Designing a nanobody against a PqqD family protein

This site poses a problem of mixed chemistry. Aromatic and aliphatic side chains, which favor burial, lie among acids and amides, which need water or a polar partner. A binder must cover the former without stranding the latter, against both helices and strands.

The target is an HPr-rel-A system PqqD family protein from unclassified Ignavibacteria, possibly a single domain of it: MTNYHLQENLAVSDSGFLFHASTGETFTVNETGKTIIKLLQQKKEKDEIFSQLVNEFDIEAGLLEKDYEDFINQLKNFSLIEVK

The starting binder is a nanobody of 125 residues: QVQLVESGGGSVQAGGSLRLSCVASGDTSSIKTVGWFRQAPGKEREGVAALFAKFEFIYYADSVKGRFTVSLDNAKNTVYLQMNSLKPEDTALYYCAAGRGLRNIGKAPEEDLYWGQGTQVTVSA

Folding the sequences together gives this model.
């Protein structure tokens, strides 16, 4: 079972601004991305994250898996998450 | 196949603004990332900003954060780079690149990256 954990030094603003303190790198995300990041900070599992995204946003569930994995891969590329 | 065409380059004084456009044509259905890169004479190409289309995840290099903004117009298949508060150090040939993924320095490890021919930006003191 693959679990993703955000780096502890990643700051997330209410506006979707991300700051990675250890590297100084800066990012932005939209509201859906912000929700994913906050749930990952809360160490929520993938199934729970998907449930909340479907409930809060008008997202087509059939495409969410691919979009989520693509987003996770980008976070990995910037060393913002780790796999446990 | 995807073709990328940059435009909007030119000469401006320090403190000025320019807006670059990158227009994509062809089969763009597999494109997940669009990035802006630049190369000054005698320097290595560097990543400026990258838009990862899902969830509008956008990276900005430290040298341009707060001054440059990336945006997307899906109806026109166009990505913009709004450059404000320009400095002489921003003088470079600017490229857009697109593909399935981009790394910070503008190299995609999976080699499915399309490049434009570049547009020159010159900022005078």
């Amino acid at each position: 079972m693959t679990n993703y954990h955000l780096q502890e030094n990643l700051a997330v603003s209410d506006s979707g601004f991300l700051f990675h303190a250890s590297t100084g790198e800066t990012f932005t995300v939209n509201e859906t991305g912000k929700t994913i990041i906050k749930l990952l900070q809360q160490k929520k599992e993938k199934d729970e994250i998907f449930s909340q995204l479907v409930n809060e946003f008008d997202i087509e569930a059939g495409l969410l898996e691919k979009d989520y994995e693509d987003f996770i891969n980008q976070l990995k590329n910037f060393s913002l998450i780790e796999v446990k | 196949q995807v073709q990328l065409v940059e435009s909007g380059g030119g000469s401006v004084q320090a403190g000025g603004s320019l807006r670059l456009s990158c227009v994509a044509s062809g089969d763009t259905s597999s494109i997940k990332t669009v990035g802006w890169f630049r190369q000054a004479p005698g320097k290595e190409r560097e990543g400026v900003a990258a838009l990862f289309a899902k969830f509008e995840f956008i990276y900005y290099a430290d040298s341009v954060k707060g001054r440059f903004t990336v945006s997307l117009d899906n109806a026109k298949n166009t990505v913009y780079l709004q450059m404000n508060s320009l400095k002489p150090e921003d003088t470079a040939l600017y490229y857009c690149a697109a593909g399935r993924g981009l790394r910070n320095i503008g190299k995609a490890p999976e080699e499915d990256l399309y490049w434009g021919q570049g547009t020159q930006v010159t900022v005078s003191a």

Every structure and binding effect here is a computational prediction, and none is measured. Numbering is sequential along each chain rather than by an antibody scheme. Substitutions are always in the binder, and each mutant is built on and compared with the running best, initially the starting design.

1. We begin with p.Phe55Asn in CDR2. The phenylalanine rests against target Thr32, Gly33, Ile36, Asp67 and Phe71, and its backbone hydrogen-bonds to that of target Asn30. Predicted binding is far weaker. No reliable bound arrangement emerges, probably because a small amide cannot fill this largely nonpolar pocket.

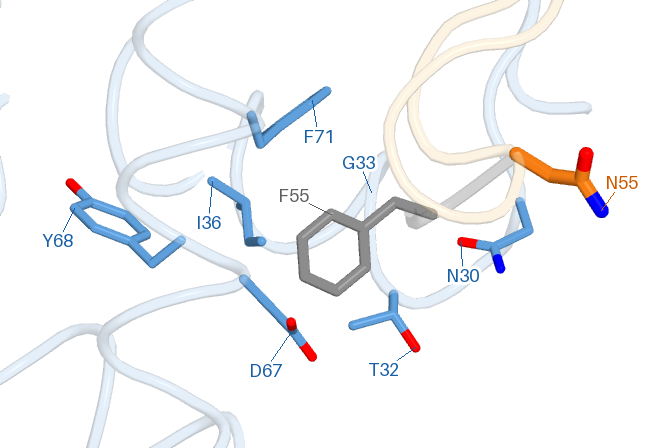
p.Phe55Asn overlaid on the earlier pose near target Asn30, Ile36 and Phe71, with the old side chain gray, the new one orange and target residues blue. Throughout, dashed lines are the polar contacts of just the one model drawn; a bond that most other predictions lack is treated as absent in the text.

2. In CDR1, p.Lys32Tyr replaces a lysine that forms a salt bridge with target Asp70 but lies near the like charge of target Lys66. The mutant ranks about the same and is not kept. Tyrosine only grazes Lys66, so losing an attraction and a repulsion together may roughly cancel.

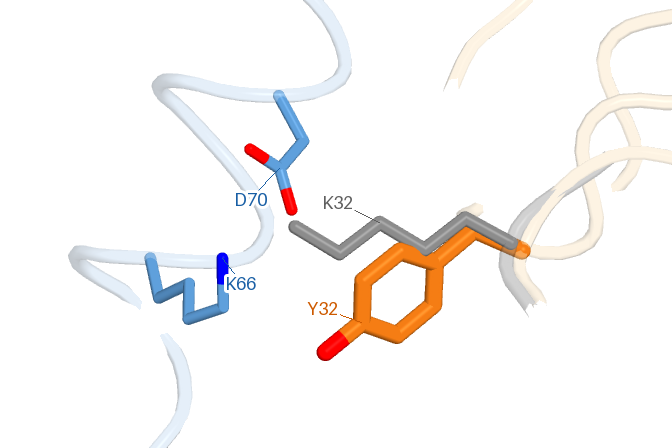
p.Lys32Tyr beside target Lys66 and Asp70.

3. Next comes p.Lys54Arg/p.Arg100Pro. Lys54 in CDR2 pairs with target Asp67, while Arg100 in CDR3 just brushes target Gln74. Predicted affinity is essentially unchanged, and the running best stands. Arg54 preserves the salt bridge and Pro100 has no lasting contact, so little changes chemically at the interface.

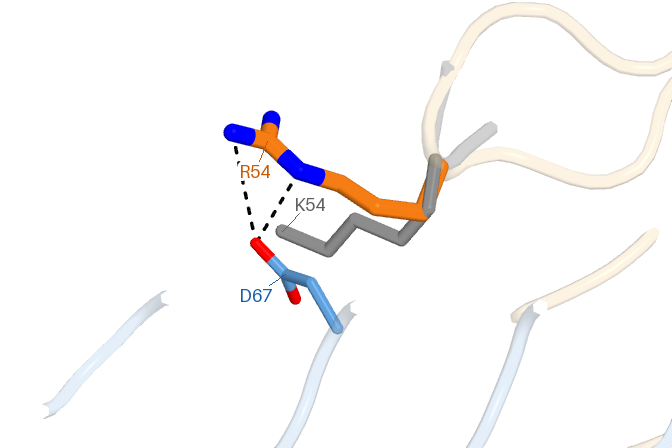
p.Lys54Arg beside target Asp67.

4. The pair p.Phe55Leu/p.Tyr59Phe alters the pocket-filling ring and a CDR2 tyrosine lying on target Glu25, Phe27 and Phe78. This mutant is predicted to bind far worse, and its placement is uncertain. Both residues remain hydrophobic, which suggests that leucine's shape, the missing hydroxyl or both are responsible.

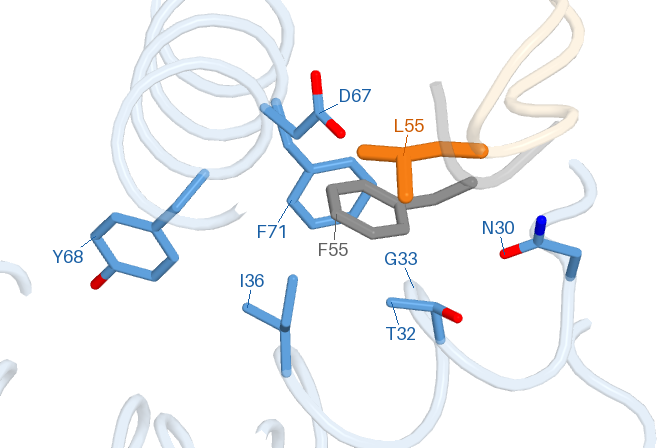
p.Phe55Leu among target Thr32, Gly33, Ile36 and Phe71.

5. With p.Phe55Arg/p.Phe57Tyr, both central CDR2 rings change. Phe55 occupies its pocket by target Ile36, and Phe57 nestles among target Phe27, Val29, Phe71, Gln74, Leu75 and Phe78. The mutant ranks far worse, with no dependable binding geometry. Burying either a charge or a hydroxyl here could be costly.

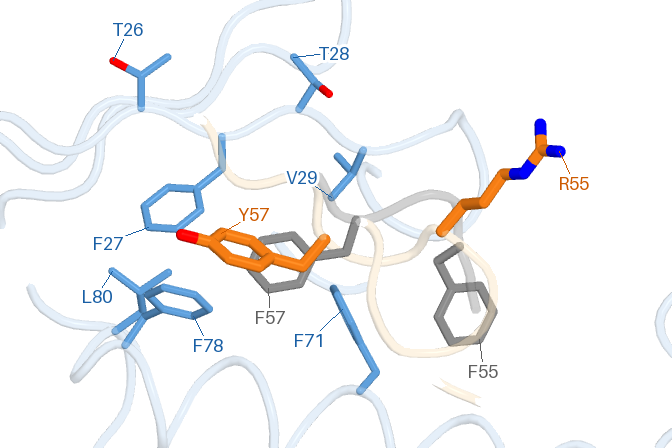
p.Phe55Arg/p.Phe57Tyr overlaid on the earlier pose near target Phe27, Val29, Phe71 and Phe78.

6. In p.Glu56Val/p.Phe57Tyr, the same change to the enclosed Phe57 accompanies replacement of a glutamate that leans on target Asn30. Predicted affinity is much lower, and the complex is again poorly defined. Suspicion falls on the recurring tyrosine, although valine may contribute.

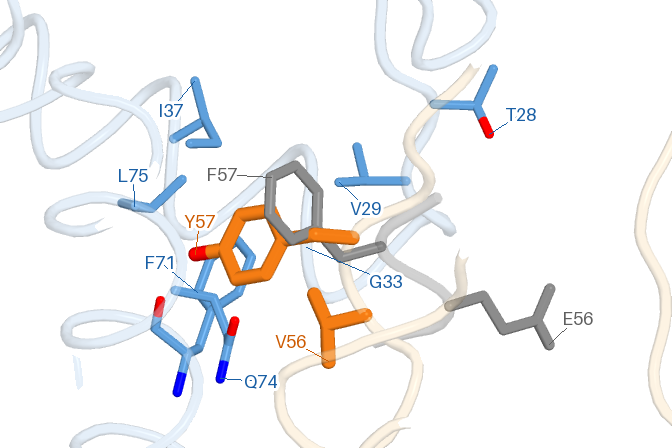
p.Glu56Val/p.Phe57Tyr overlaid on the earlier pose near target Val29, Phe71 and Leu75.

7. Alone, p.Phe57Ser removes the ring lodged between the target's strand residues Phe27 and Val29 and its helical Phe71 and Leu75. Predicted binding is far weaker, without a trustworthy docking position. Serine presumably leaves this hydrophobic groove largely empty.

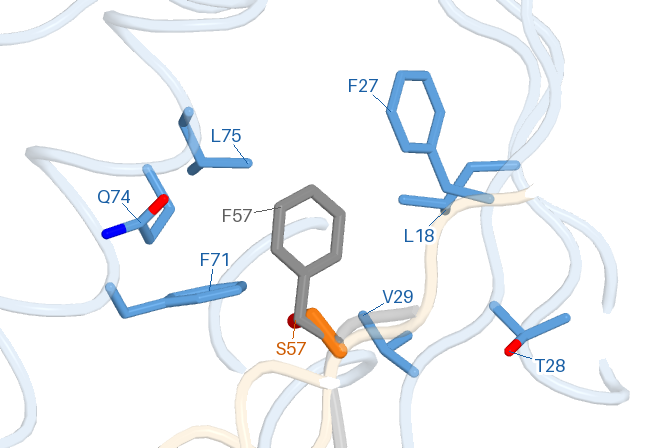
p.Phe57Ser overlaid on the earlier pose near target Phe27, Val29, Phe71 and Leu75.

8. The substitution p.Phe55Asp puts an acid in place of the ring touching target Ile36, Asp67 and Phe71. The mutant ranks far worse and finds no convincing fit. As with asparagine, nonpolar bulk is lost, and the carboxylate would probably also repel Asp67.

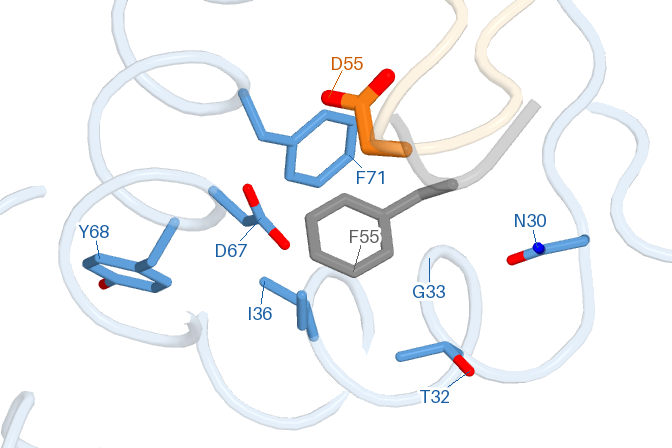
p.Phe55Asp overlaid on the earlier pose near target Ile36, Asp67 and Phe71.

9. In CDR3, p.Gly99Gln/p.Arg103Asp changes two residues without persistent target contacts. Predicted affinity stays about level, and neither is retained. The new side chains also stay clear of the target, which may explain why even a charge reversal passes unnoticed.

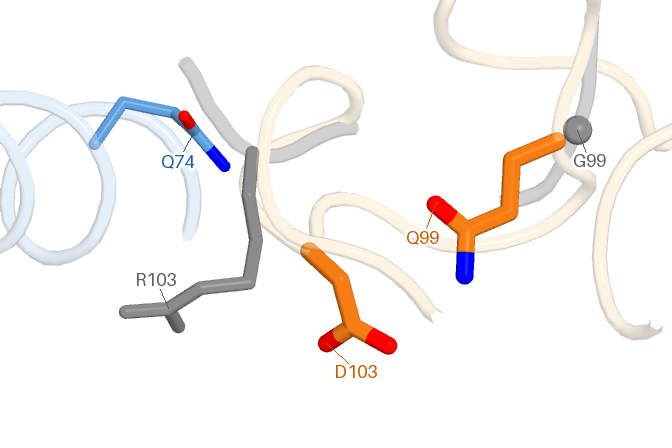
p.Gly99Gln/p.Arg103Asp near target Gln74, with the old binder overlaid on the new pose.

10. Back in CDR2, p.Phe52His replaces a ring resting on target Gln74 and Phe78. The modelled interface deteriorates. Histidine meets target Asp70 and Phe71 instead. Binder Lys54 trades its salt bridge for a backbone hydrogen bond with target Asn30, while binder Phe57 gains target Leu80 and binder Tyr59 leaves target Glu25. The smaller, more polar ring seems to seat the loop less well.

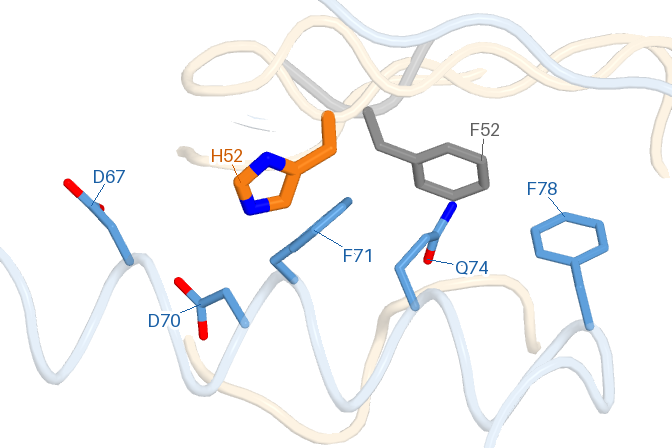
p.Phe52His among target Asp70, Phe71, Gln74 and Phe78.

11. The same exchange in the groove, p.Phe57His, affects the ring surrounded by target Phe27, Val29, Phe71 and Leu75. Predicted binding is much weaker, and no credible complex forms. Aromaticity alone appears insufficient, since imidazole nitrogens need polar partners that these side chains cannot supply.

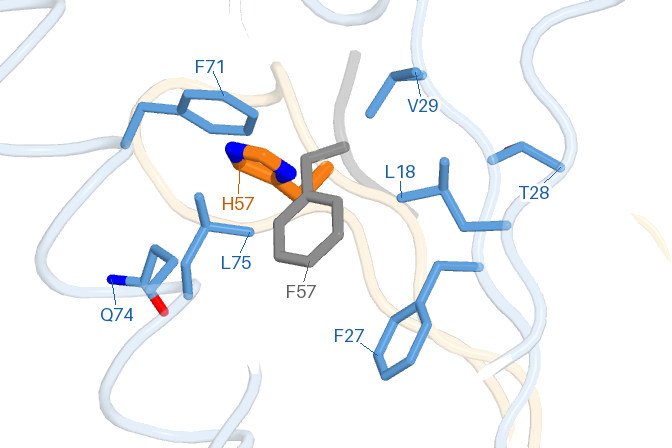
p.Phe57His overlaid on the earlier pose near target Phe27, Val29, Phe71 and Leu75.

12. The mutant p.Lys54Gly/p.Arg103Asp removes the lysine paired with target Asp67 and reverses a CDR3 charge that has no regular partner. It ranks better and becomes the running best. Gly54 scarcely meets Asp67, and Asp103 grazes target Asn77. However, binder Phe55 now also reaches target Leu64 and Tyr68, and framework Asp62 touches target Gly24. Glycine may let the neighboring ring settle deeper, though neither substitution is tested alone.

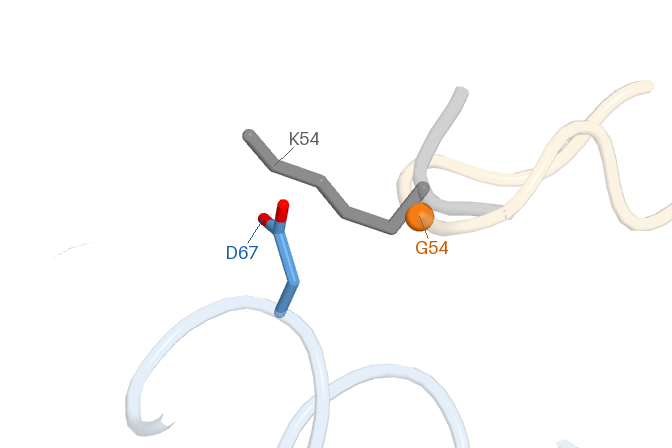
p.Lys54Gly beside target Asp67.

13. Next, p.Gly54Leu/p.Tyr59Arg replaces that glycine, only lightly touching target Asp67, and the tyrosine over target Glu25, Phe27 and Phe78. Predicted affinity is far lower. Leu54 contacts target Asp67, Asp70 and Phe71, and Arg59 forms a salt bridge with Glu25. Yet binder Phe55 loses target Leu64 and Tyr68, and binder Lys32 loses its bridge to Asp70. The new contacts apparently cannot make up for a disturbed pocket or the missing tyrosine ring.

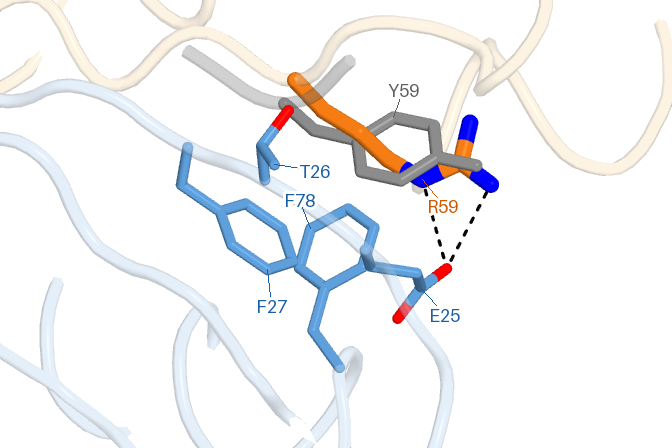
p.Tyr59Arg beside target Glu25, Phe27 and Phe78.

14. In CDR3, p.Ala108Val enlarges a residue that makes no sustained target contact. The mutant is predicted to bind about as well and is set aside. Valine is likewise out of reach, so its extra carbons probably have nothing to cover.

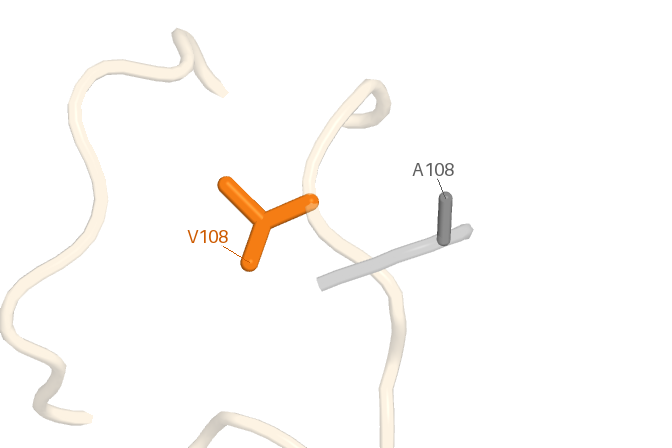
p.Ala108Val, with the old binder overlaid on the new pose and no target residue close enough to draw.

15. The pair p.Phe52Tyr/p.Phe57Tyr adds hydroxyls to the ring on target Gln74 and Phe78 and to the ring in the groove by target Val29 and Leu75. It ranks far worse, with no well-defined bound position. Every mutant carrying Tyr57 shares this result, suggesting that the groove cannot accommodate a hydroxyl, although a second substitution is always present.

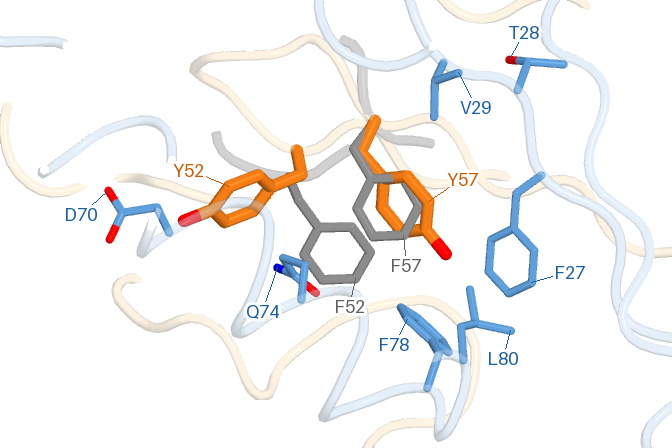
p.Phe52Tyr/p.Phe57Tyr near target Phe27, Val29, Gln74 and Phe78.

16. With p.Leu102Gly, CDR3 loses a side chain that only skims target Gln74. Predicted binding is stronger, and this becomes the running best. The Gly102 backbone hydrogen-bonds to target Asp70 and Asn77. Binder Phe52 shifts from target Phe78 to Asp70 and Phe71, framework Lys65 bonds to the backbone of target Gly24, and binder Lys32 loses its salt bridge. Removing leucine plausibly lets the main chain approach the polar face of the helix.

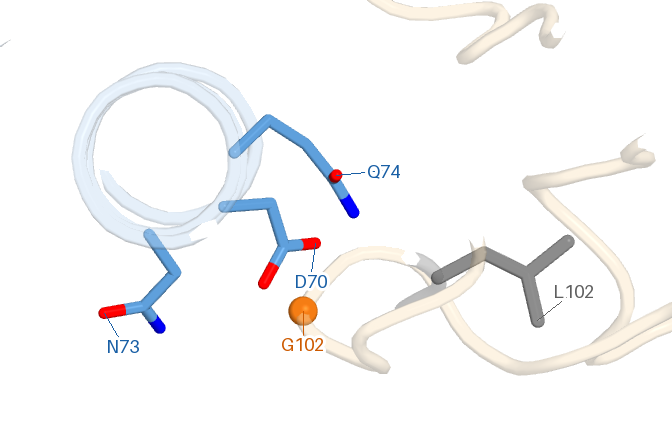
p.Leu102Gly near target Asp70, Asn73 and Gln74, with the old binder overlaid on the new pose.

17. In p.Gly54Arg/p.Gly106Ile, two glycines gain side chains, the first at the edge of target Asp67 and the second, in CDR3, at the edge of target Phe78. The mutant is predicted to bind worse. Arg54 bridges to target Asp67 and Asp70, while Ile106 remains marginal. Binder Phe52 returns to Phe78, and binder Phe55 loses target Leu64. As with Leu54, a side chain here may hinder the adjacent ring, although the pairing leaves the cause open.

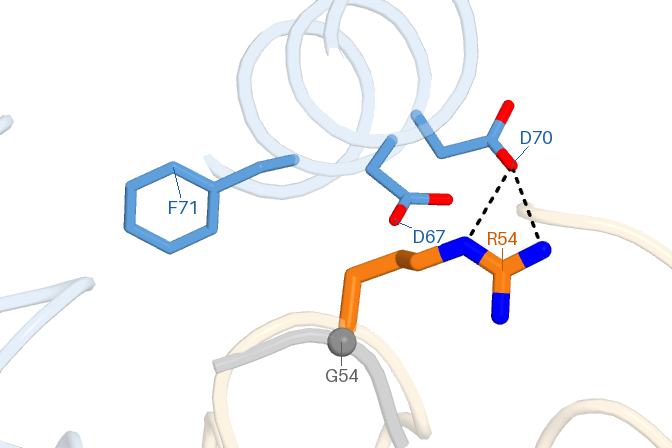
p.Gly54Arg beside target Asp67, Asp70 and Phe71.

18. Consider p.Tyr59Gln/p.Asn104Ile. Tyr59 now hydrogen-bonds to target Glu25 as well as covering target Phe27 and Phe78, and Asn104 in CDR3 rests on target Asn77. The modelled interface deteriorates sharply. Gln59 keeps the aromatic neighbors but loses Glu25, Ile104 has no stable contact, and framework Tyr60 loses its backbone bond to target Thr26. Binder Lys32 regains its salt bridge, but a loosened hold on the strand may matter more.

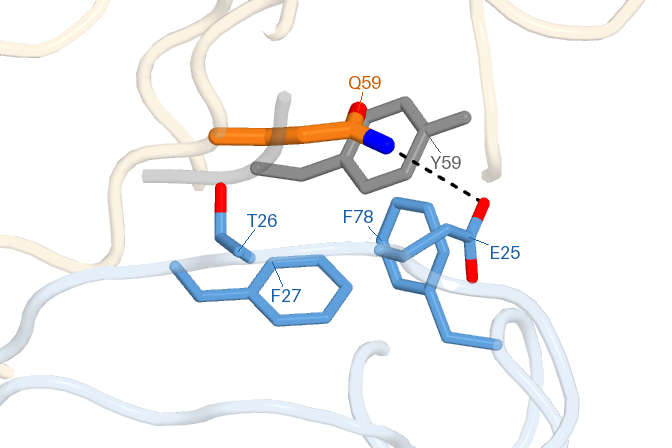
p.Tyr59Gln beside target Glu25, Thr26, Phe27 and Phe78.

19. The mutant p.Lys32Arg/p.Gly106Ile replaces a lysine now lacking any steady partner and the glycine at the fringe of target Phe78. Predicted affinity is higher, and both substitutions are kept. Arg32 forms salt bridges with target Asp67 and Asp70 despite the nearby target Lys66. Ile106 and binder Phe52 settle against Phe78, and the binder's Gly102 backbone bonds to target Asn73 and Gln74. Arginine may span the acids without crowding the Phe55 pocket, but isoleucine could share the credit.

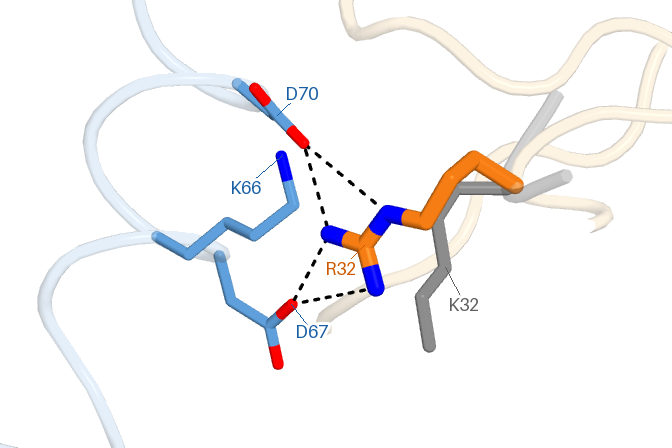
p.Lys32Arg beside target Lys66, Asp67 and Asp70.

Mutant 19 is the best overall. It carries p.Lys32Arg/p.Lys54Gly/p.Leu102Gly/p.Arg103Asp/p.Gly106Ile, ranks far better than the start and has a confidently predicted interface.

Its sequence is: QVQLVESGGGSVQAGGSLRLSCVASGDTSSIRTVGWFRQAPGKEREGVAALFAGFEFIYYADSVKGRFTVSLDNAKNTVYLQMNSLKPEDTALYYCAAGRGGDNIIKAPEEDLYWGQGTQVTVSA

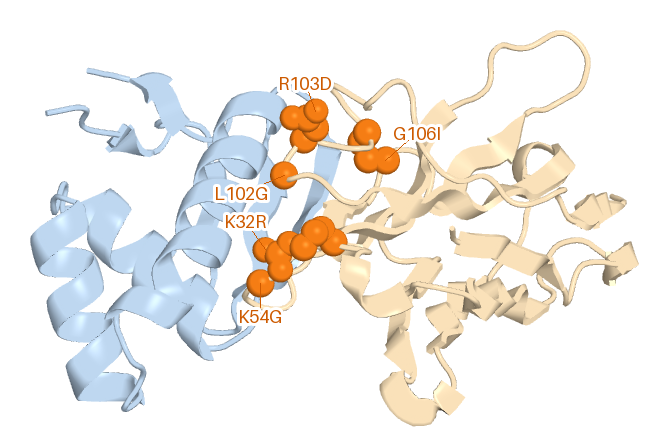
The final complex, with the target pale blue, the binder pale orange and side chains that differ from the start as orange spheres.

For this target, the predictions favor a core of CDR2 aromatics. Binder position 55 wants phenylalanine in the pocket lined by target Ile36, Leu64, Tyr68 and Phe71, and position 57 wants it in the groove of target Phe27, Val29, Phe71 and Leu75. Phenylalanine also suits position 52, over target Gln74 and Phe78. Tyrosine at 59 offers both a ring for target Phe27 and Phe78 and a hydroxyl for target Glu25, while the binder backbone at 55, 58 and 60 pairs with target Asn30, Thr28 and Thr26.

Around that core, the predictions favor glycine at binder position 102, where the backbone meets the target's helical amides. On evidence from paired substitutions, they also favor glycine at 54, arginine at 32 facing the target's acids, and isoleucine at 106 against target Phe78. They argue against smaller, polar or charged residues at 55 and 57, and against gaining a salt bridge at the expense of aromatic packing.